# Editing a nanobody against a bacterial DUF1579 protein

The starting design is a 119-residue nanobody that sets all three CDR loops against the strands and loops of a bacterial DUF1579 domain-containing protein. All structures and binding outcomes here are computed, not measured.

Target: MRVDESEGSTMQAQPQKQHQWLQQLLGEWTGEGQVTMGPDLHAERRSGTAFIRALGDLWIVADIEEDAPDGTQASSILTLGYDPERGRFVGSWVGSMMAHFWVYEGQLDPSGKVLSLETEGPGMTPGSRGRYRDVINVESDDHWTLSSFMLDDEGQWQRFMSIGYQRVT

Starting nanobody: QLQLVESGGGLVQPGGSLRLSCEASGSTFIILSSAWYRQAPGKQRELVAWIFFFAQPKYADSVKGRFTISRDNAKNTVYLQMNSLRPEDTAIYYCAALSLKNNEPKSHWGKGTPVTVSS

The two are predicted to dock like this:
Amino acid sequence: MRVDESEGSTMQAQPQKQHQWLQQLLGEWTGEGQVTMGPDLHAERRSGTAFIRALGDLWIVADIEEDAPDGTQASSILTLGYDPERGRFVGSWVGSMMAHFWVYEGQLDPSGKVLSLETEGPGMTPGSRGRYRDVINVESDDHWTLSSFMLDDEGQWQRFMSIGYQRVT
Amino acid sequence: QLQLVESGGGLVQPGGSLRLSCEASGSTFIILSSAWYRQAPGKQRELVAWIFFFAQPKYADSVKGRFTISRDNAKNTVYLQMNSLRPEDTAIYYCAALSLKNNEPKSHWGKGTPVTVSS
């Protein structure tokens, strides 16, 4: 009996557990958090919404609306998937306030609840470059948090933002 | 540990220009934001111009279109370009920065540089 070389089954990628893990984020979410904004140590409440939809079985797309630190509203699109050949989560982010196209890759922790996404882009000062980490912690079916970190000159990750998302139902 | 030193203040006639500089030293920290504040005699200190990372600069309404905040990475210096100066711009101008280390934000303030706008 000849081995079937039906390449057709591999031409349509089949969802793996990592693709399925992303599907738990589908739905509508409200976000609340705080960030220290200026040198007077004033903490501003940040709020926003995320609408997360599927693109087939392999990707999710988040439409995010939030208040920006300068008082304007910002819109962004986050895409997330998993590349089985690389064994890494992958994604992109674009925001209405900047031209840089952010490219992420990341990994789940051993608990299977925490996705860490890394990227590079513009730094804190004009013309500089920075390394960033966005950490998604899925705490329950109805609650997850996003924490954002920047790598400092001493090689330590410093958290500069945290926001909690609650499912709208 | 982070020190901020302002310079460029002085006496100028109405309609004139000045460029303030704020040089940072000892910066092993992430700088999340930089700002210029001013305080006129008998008034509360007010935010004049502000940069937070990823955001467009913010300005007080009274200075929009006349003042520009900017940063020079090579010199670790923040500038305030002040054009079309008016007598009501007379104040002590303070440079300030917000740093982050060990997940703790910390504010830093310069000693100020006086600006006098008078004929």

Numbering is sequential along each chain, not by an antibody scheme. The binder's Ala35, Ala96, Leu98, Ser107 and Trp109 surround target Pro39. In CDR2, binder Phe53 lies against target Met124 and Phe160, while binder Phe54 meets target Met98, Trp102 and Tyr132. CDR3 hydrogen-bonds to the target strand at Gln158 and Arg159.

## Round 1: L98V

L98V leaves predicted affinity about the same and is not kept. Binder Leu98 spans target Thr36 through Pro39, whereas the shorter valine reaches only Pro39. The wider reach appears dispensable.

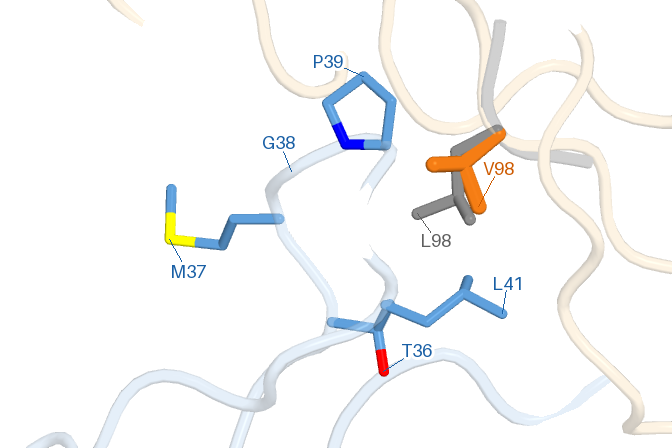
L98V, with the old side chain gray, the new one orange, and target Thr36 through Pro39 and Leu41 blue. Here and below, any dashes link polar atoms that lie close in one sampled model; the discussion ignores those that don't recur across predictions.

## Round 2: F52V/A97L/L98I/N103D

F52V/A97L/L98I/N103D is predicted to be harmless but no help, so the start remains the running best. Binder Val52 keeps target Met37 but loses Pro69, and binder Ile98 shifts toward target Asp40 and Leu41. The binder's Asp103 preserves the asparagine's hydrogen bonds, while its Leu97 finds no lasting partner.

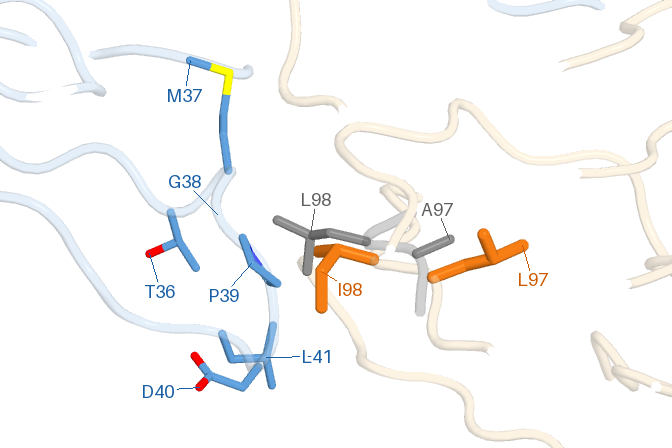
L98I and A97L beside target Thr36 through Leu41.

## Round 3: F53P/Q56Y/L100W/P105D

With F53P/Q56Y/L100W/P105D, predicted affinity falls sharply. The variant cannot be placed reliably, so its contacts are unknown. Binder Phe53 and Leu100 both rested on target Phe160; a rigid proline and a bulky tryptophan may disrupt that fit, though no edit can be singled out.

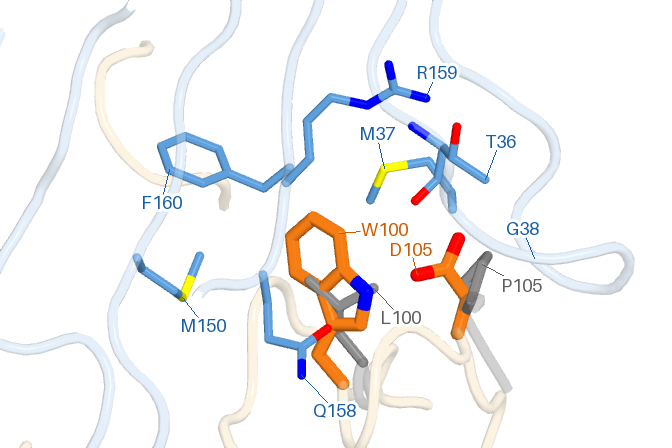
L100W and P105D, with target residues including Thr36, Gln158 and Phe160.

## Round 4: P105H

P105H is predicted to bind better and becomes the running best. Binder His105 touches target Thr36 just as the proline did, so the contacts do not explain the gain.

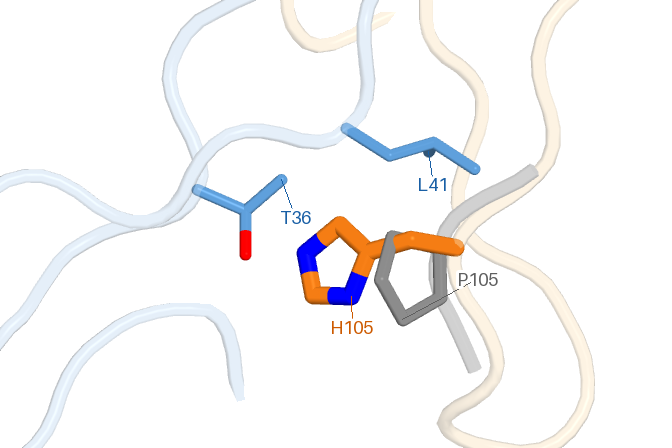
P105H beside target Thr36 and Leu41.

## Round 5: S34T/A55D/Q56F/K58R

The predicted effect of S34T/A55D/Q56F/K58R is positive, and all four edits are carried forward.

Binder Ala55 and Gln56 had no stable partners. Now Asp55 forms a salt bridge with target Arg46, and the ring of Phe56 covers target Thr72, Ala74, Ser96 and Met97. Where binder Lys58 simply lay against target Asp70, arginine bridges to both Glu44 and Asp70, despite the nearby positive charge of target Arg46. Binder position 34 stays out of contact. Charge pairing and added buried surface plausibly help, but the credit belongs to the set.

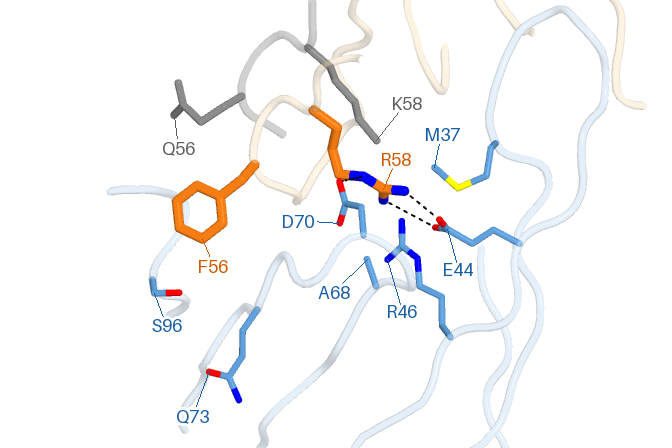
K58R and Q56F, with target residues including Glu44, Arg46, Asp70 and Ser96.

## Round 6: D55M/F56L/R58K/H105Y

D55M/F56L/R58K/H105Y is predicted to be very harmful and is discarded. Binder Met55 cannot form the salt bridge to target Arg46, binder Leu56 only grazes target Met97, and binder Lys58 holds target Asp70 but not Glu44. Binder Tyr105 still meets target Thr36, so the erosion of CDR2 contacts seems the likelier cause.

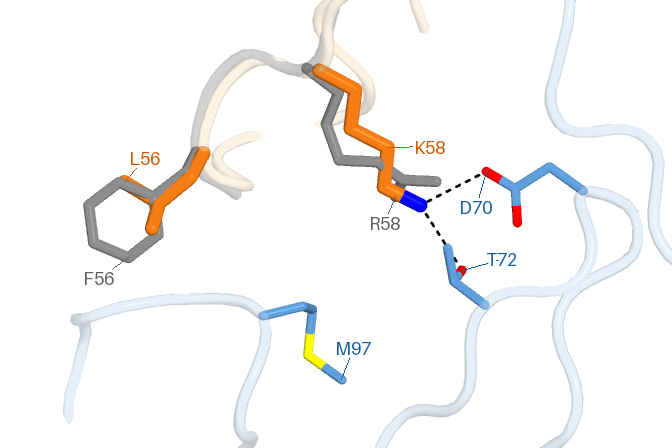
R58K and F56L near target Asp70, Thr72 and Met97, with the old binder laid onto the new pose.

## Round 7: F53L/D55S/F56L/S107G

Predicted affinity falls with F53L/D55S/F56L/S107G, and the running best stands. Binder Ser55 and Leu56 lose their predecessors' salt bridge and packing, while Gly107 lacks the hydroxyl that bonded to the backbone of target Pro39. Binder Leu53 trades target Pro122 and Gly123 for Phe160. Any of these changes could contribute.

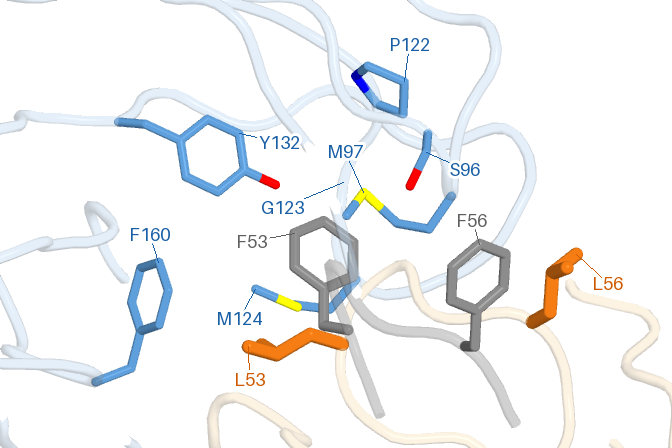
F53L and F56L, with target residues including Met97, Met124 and Phe160.

## Round 8: L98V

L98V, tried on the current running best, again has a neutral predicted effect and is not adopted. The valine keeps target Gly38 and Pro39 and exchanges Thr36 for Leu41. This target loop seems to accept either aliphatic side chain.

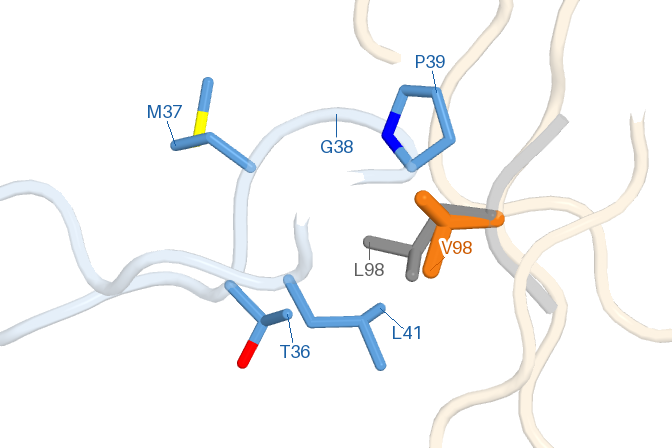
L98V against target Thr36 through Pro39 and Leu41.

## Round 9: S33R/F53L/F54T/S107D

S33R/F53L/F54T/S107D is predicted to bind far worse. No dependable complex emerges, leaving only the old contacts as clues. Binder Ser33 and Ser107 bonded to the target backbone at Met37 and Pro39, where larger, charged residues may not fit. Threonine also offers much less surface than binder Phe54 to the hydrophobic patch around target Trp102.

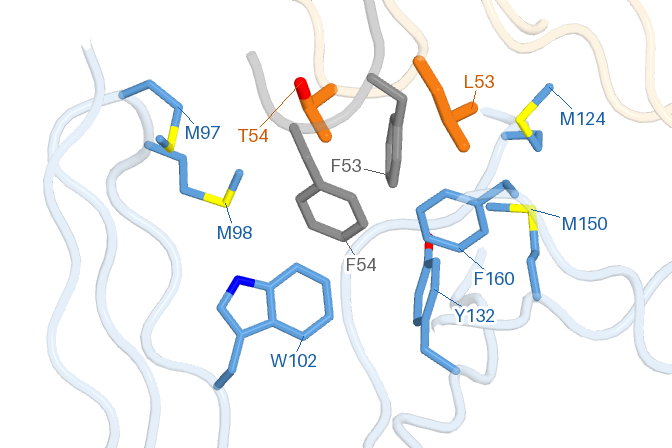
F54T and F53L, with target residues including Met98, Trp102 and Tyr132.

## Round 10: F53L/D55M/H105Y/S107G

For F53L/D55M/H105Y/S107G, the predicted effect is negative. Binder Met55 gives up the salt bridge to target Arg46, and binder Gly107 the hydrogen bond to target Pro39. The binder's Leu53 shifts toward target Phe160, while its Tyr105 stays on target Thr36. Both the lost polar contacts and the lost ring may matter.

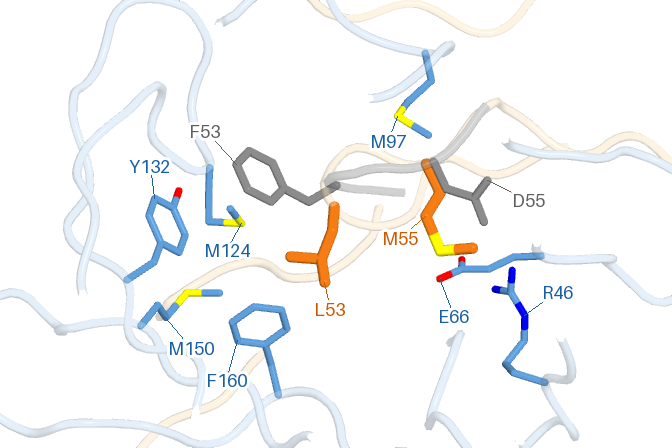
F53L and D55M, with target residues including Arg46, Met124 and Phe160.

## Round 11: F29G/F53L/D55M/L98V

F29G/F53L/D55M/L98V is predicted to be harmful. Binder Gly29 just brushes target Asp153, binder Leu53 loses target Pro122 and Gly123, and binder Met55 has no charge to pair with target Arg46. Since L98V was neutral alone, suspicion rests on the other three edits.

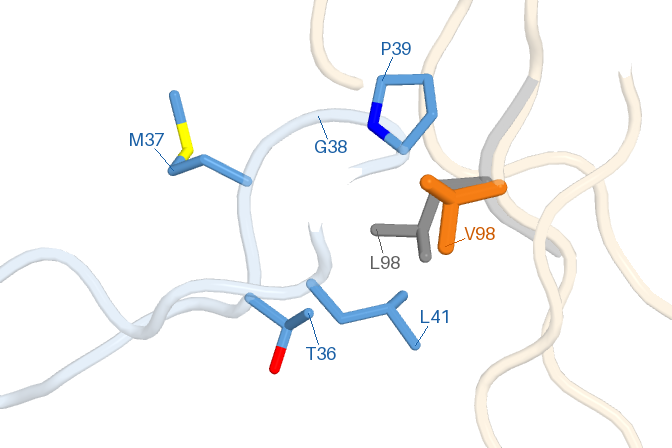
L98V beside target Thr36 through Pro39 and Leu41.

## Round 12: F53L

With F53L alone, predicted affinity falls. Binder Phe53 lay along target Pro122, Gly123 and Met124; leucine retains only Met124, and binder Leu32 loses its own contact with that methionine. Being hydrophobic is apparently not enough here, and a broad, flat ring may fill the space better. This edit could account for part of the losses in rounds 7, 9, 10 and 11.

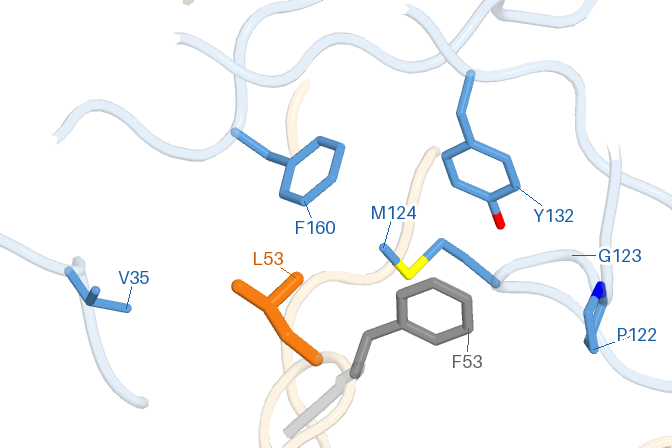
F53L, with target residues including Pro122, Gly123 and Met124.

## Round 13: F53T/R58M/L98T/N103G

F53T/R58M/L98T/N103G has a strongly negative predicted effect. The binding arrangement is too uncertain to read new contacts from. Losing binder Phe53's ring together with binder Arg58's salt bridges to target Glu44 and Asp70 is a plausible cause.

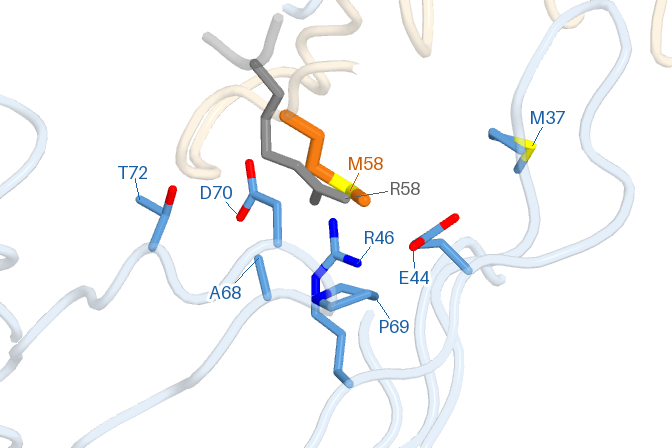
R58M, with target residues including Glu44, Arg46 and Asp70.

## Round 14: L32F/F54I/R58Y/H105Y

Predicted affinity falls steeply with L32F/F54I/R58Y/H105Y, and again no trustworthy placement results. Binder Leu32 and Phe54 both touched target Phe160, so reshaping them may spoil the hydrophobic fit. Tyrosine also cannot replace the charge that binder Arg58 offered the target's acidic residues.

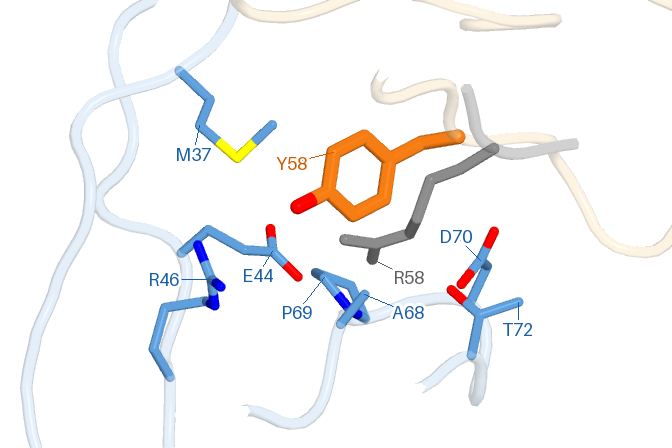
R58Y, with target residues including Glu44, Pro69 and Asp70.

## Round 15: F29G

F29G by itself is predicted to bind worse, leaving the round 5 design as the running best. Binder Phe29 had no persistent target contact, and glycine only skims target Asp153. Elsewhere, binder Phe56 loses target Thr72. These contacts do little to explain the result.

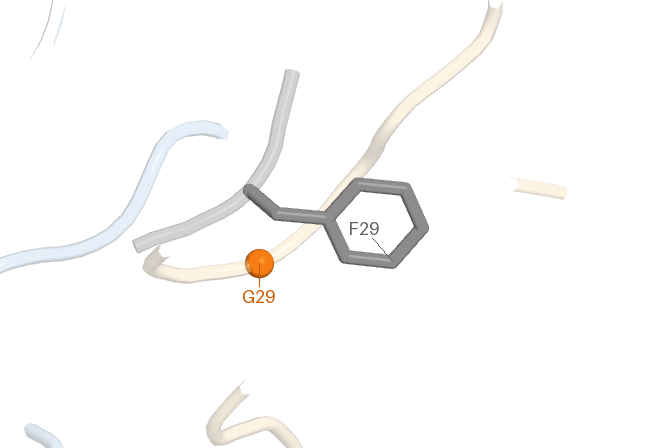
F29G, with no target residue close enough to be drawn.

## Round 16: F29G/I30L/P57K/E104K

Predicted affinity rises with F29G/I30L/P57K/E104K, which becomes the running best. The backbone of binder Gly29 now hydrogen-bonds to target Asp153, and binder Leu30 keeps target Met150, Asp152 and Gln158 while releasing Met124. Of the new lysines, Lys57 grazes target Asp70 and Lys104 has no regular partner.

CDR2 also resettles. Binder Phe54 gains a backbone hydrogen bond with target Met124, and binder Phe53 now sits between target Pro69 and Met124, so its earlier contacts with Pro122 and Gly123 seem inessential. Because F29G was predicted to be harmful alone, its companions may either outweigh it or change its effect.

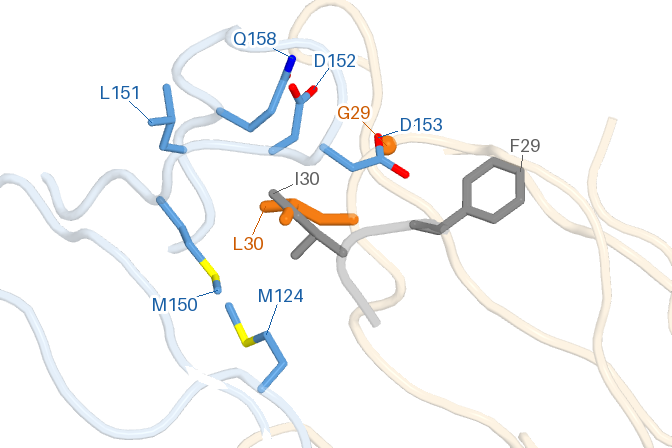
I30L and F29G, with target residues including Met150, Asp153 and Gln158.

## Round 17: L30P/F53E/R58Y/L100I

L30P/F53E/R58Y/L100I is predicted to bind much worse and is dropped. Without a credible modelled complex, the reasons are tentative. Glutamate puts a charge where binder Phe53 met nonpolar target residues, tyrosine removes the salt bridge to target Glu44, and proline may distort CDR1.

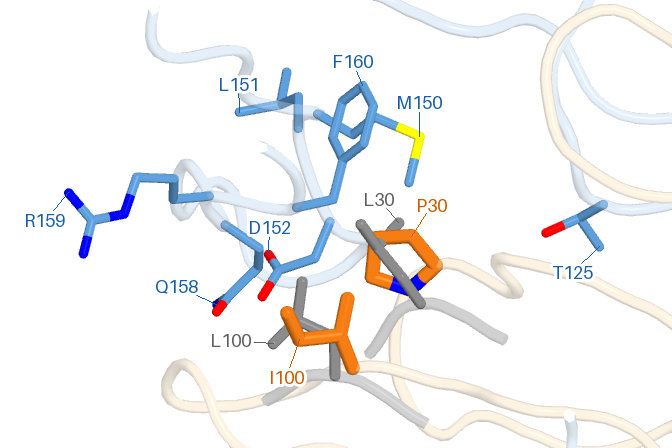
L30P and L100I, with target residues including Met150, Gln158 and Phe160.

## The final design

The overall best comes from round 16 and carries F29G/I30L/S34T/A55D/Q56F/P57K/K58R/E104K/P105H. It is predicted to bind far better than the start, with moderate confidence in the modelled interface.

Final nanobody: QLQLVESGGGLVQPGGSLRLSCEASGSTGLILSTAWYRQAPGKQRELVAWIFFFDFKRYADSVKGRFTISRDNAKNTVYLQMNSLRPEDTAIYYCAALSLKNNKHKSHWGKGTPVTVSS

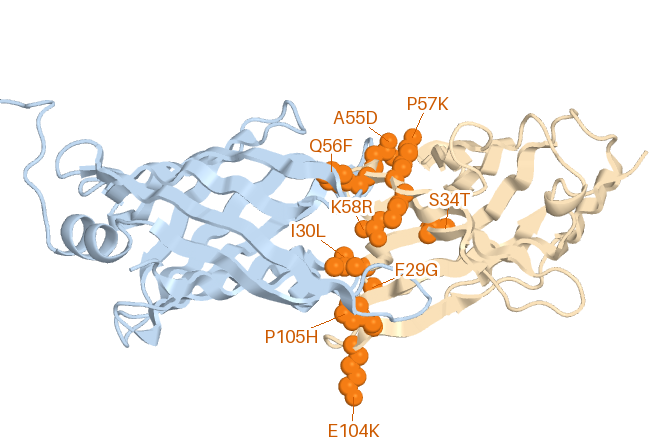
The final complex, with the target pale blue, the binder pale orange and side chains that differ from the start as orange spheres.

## What this target wants

The predictions favor an aromatic CDR2. Binder Phe53, against target Met124, has the clearest support, since even leucine lowers predicted affinity. Binder Phe54 covers target Met98, Trp102 and Tyr132, and binder Phe56 ends up on target Ala68 through Asp70 and Met97, though the evidence for both comes from combined edits.

They also favor arginine at binder position 58, facing target Glu44, and aspartate at 55. Neither was tested alone, and in the final model Asp55 rests on target Pro126 instead of pairing with Arg46.

Around target Met37 and Pro39, the favored designs keep small hydrogen-bonding serines at binder positions 33 and 107, with an aliphatic residue at 98, where valine does about as well as leucine. Histidine is preferred to proline at binder position 105. The binder's Leu30, Leu100, Asn102 and Asn103 hold the target strand around Gln158.

The predictions argue against shrinking the CDR2 rings or making them polar, against edit sets that strip the charge from binder position 55 or 58, and against glycine at 29 as a lone edit.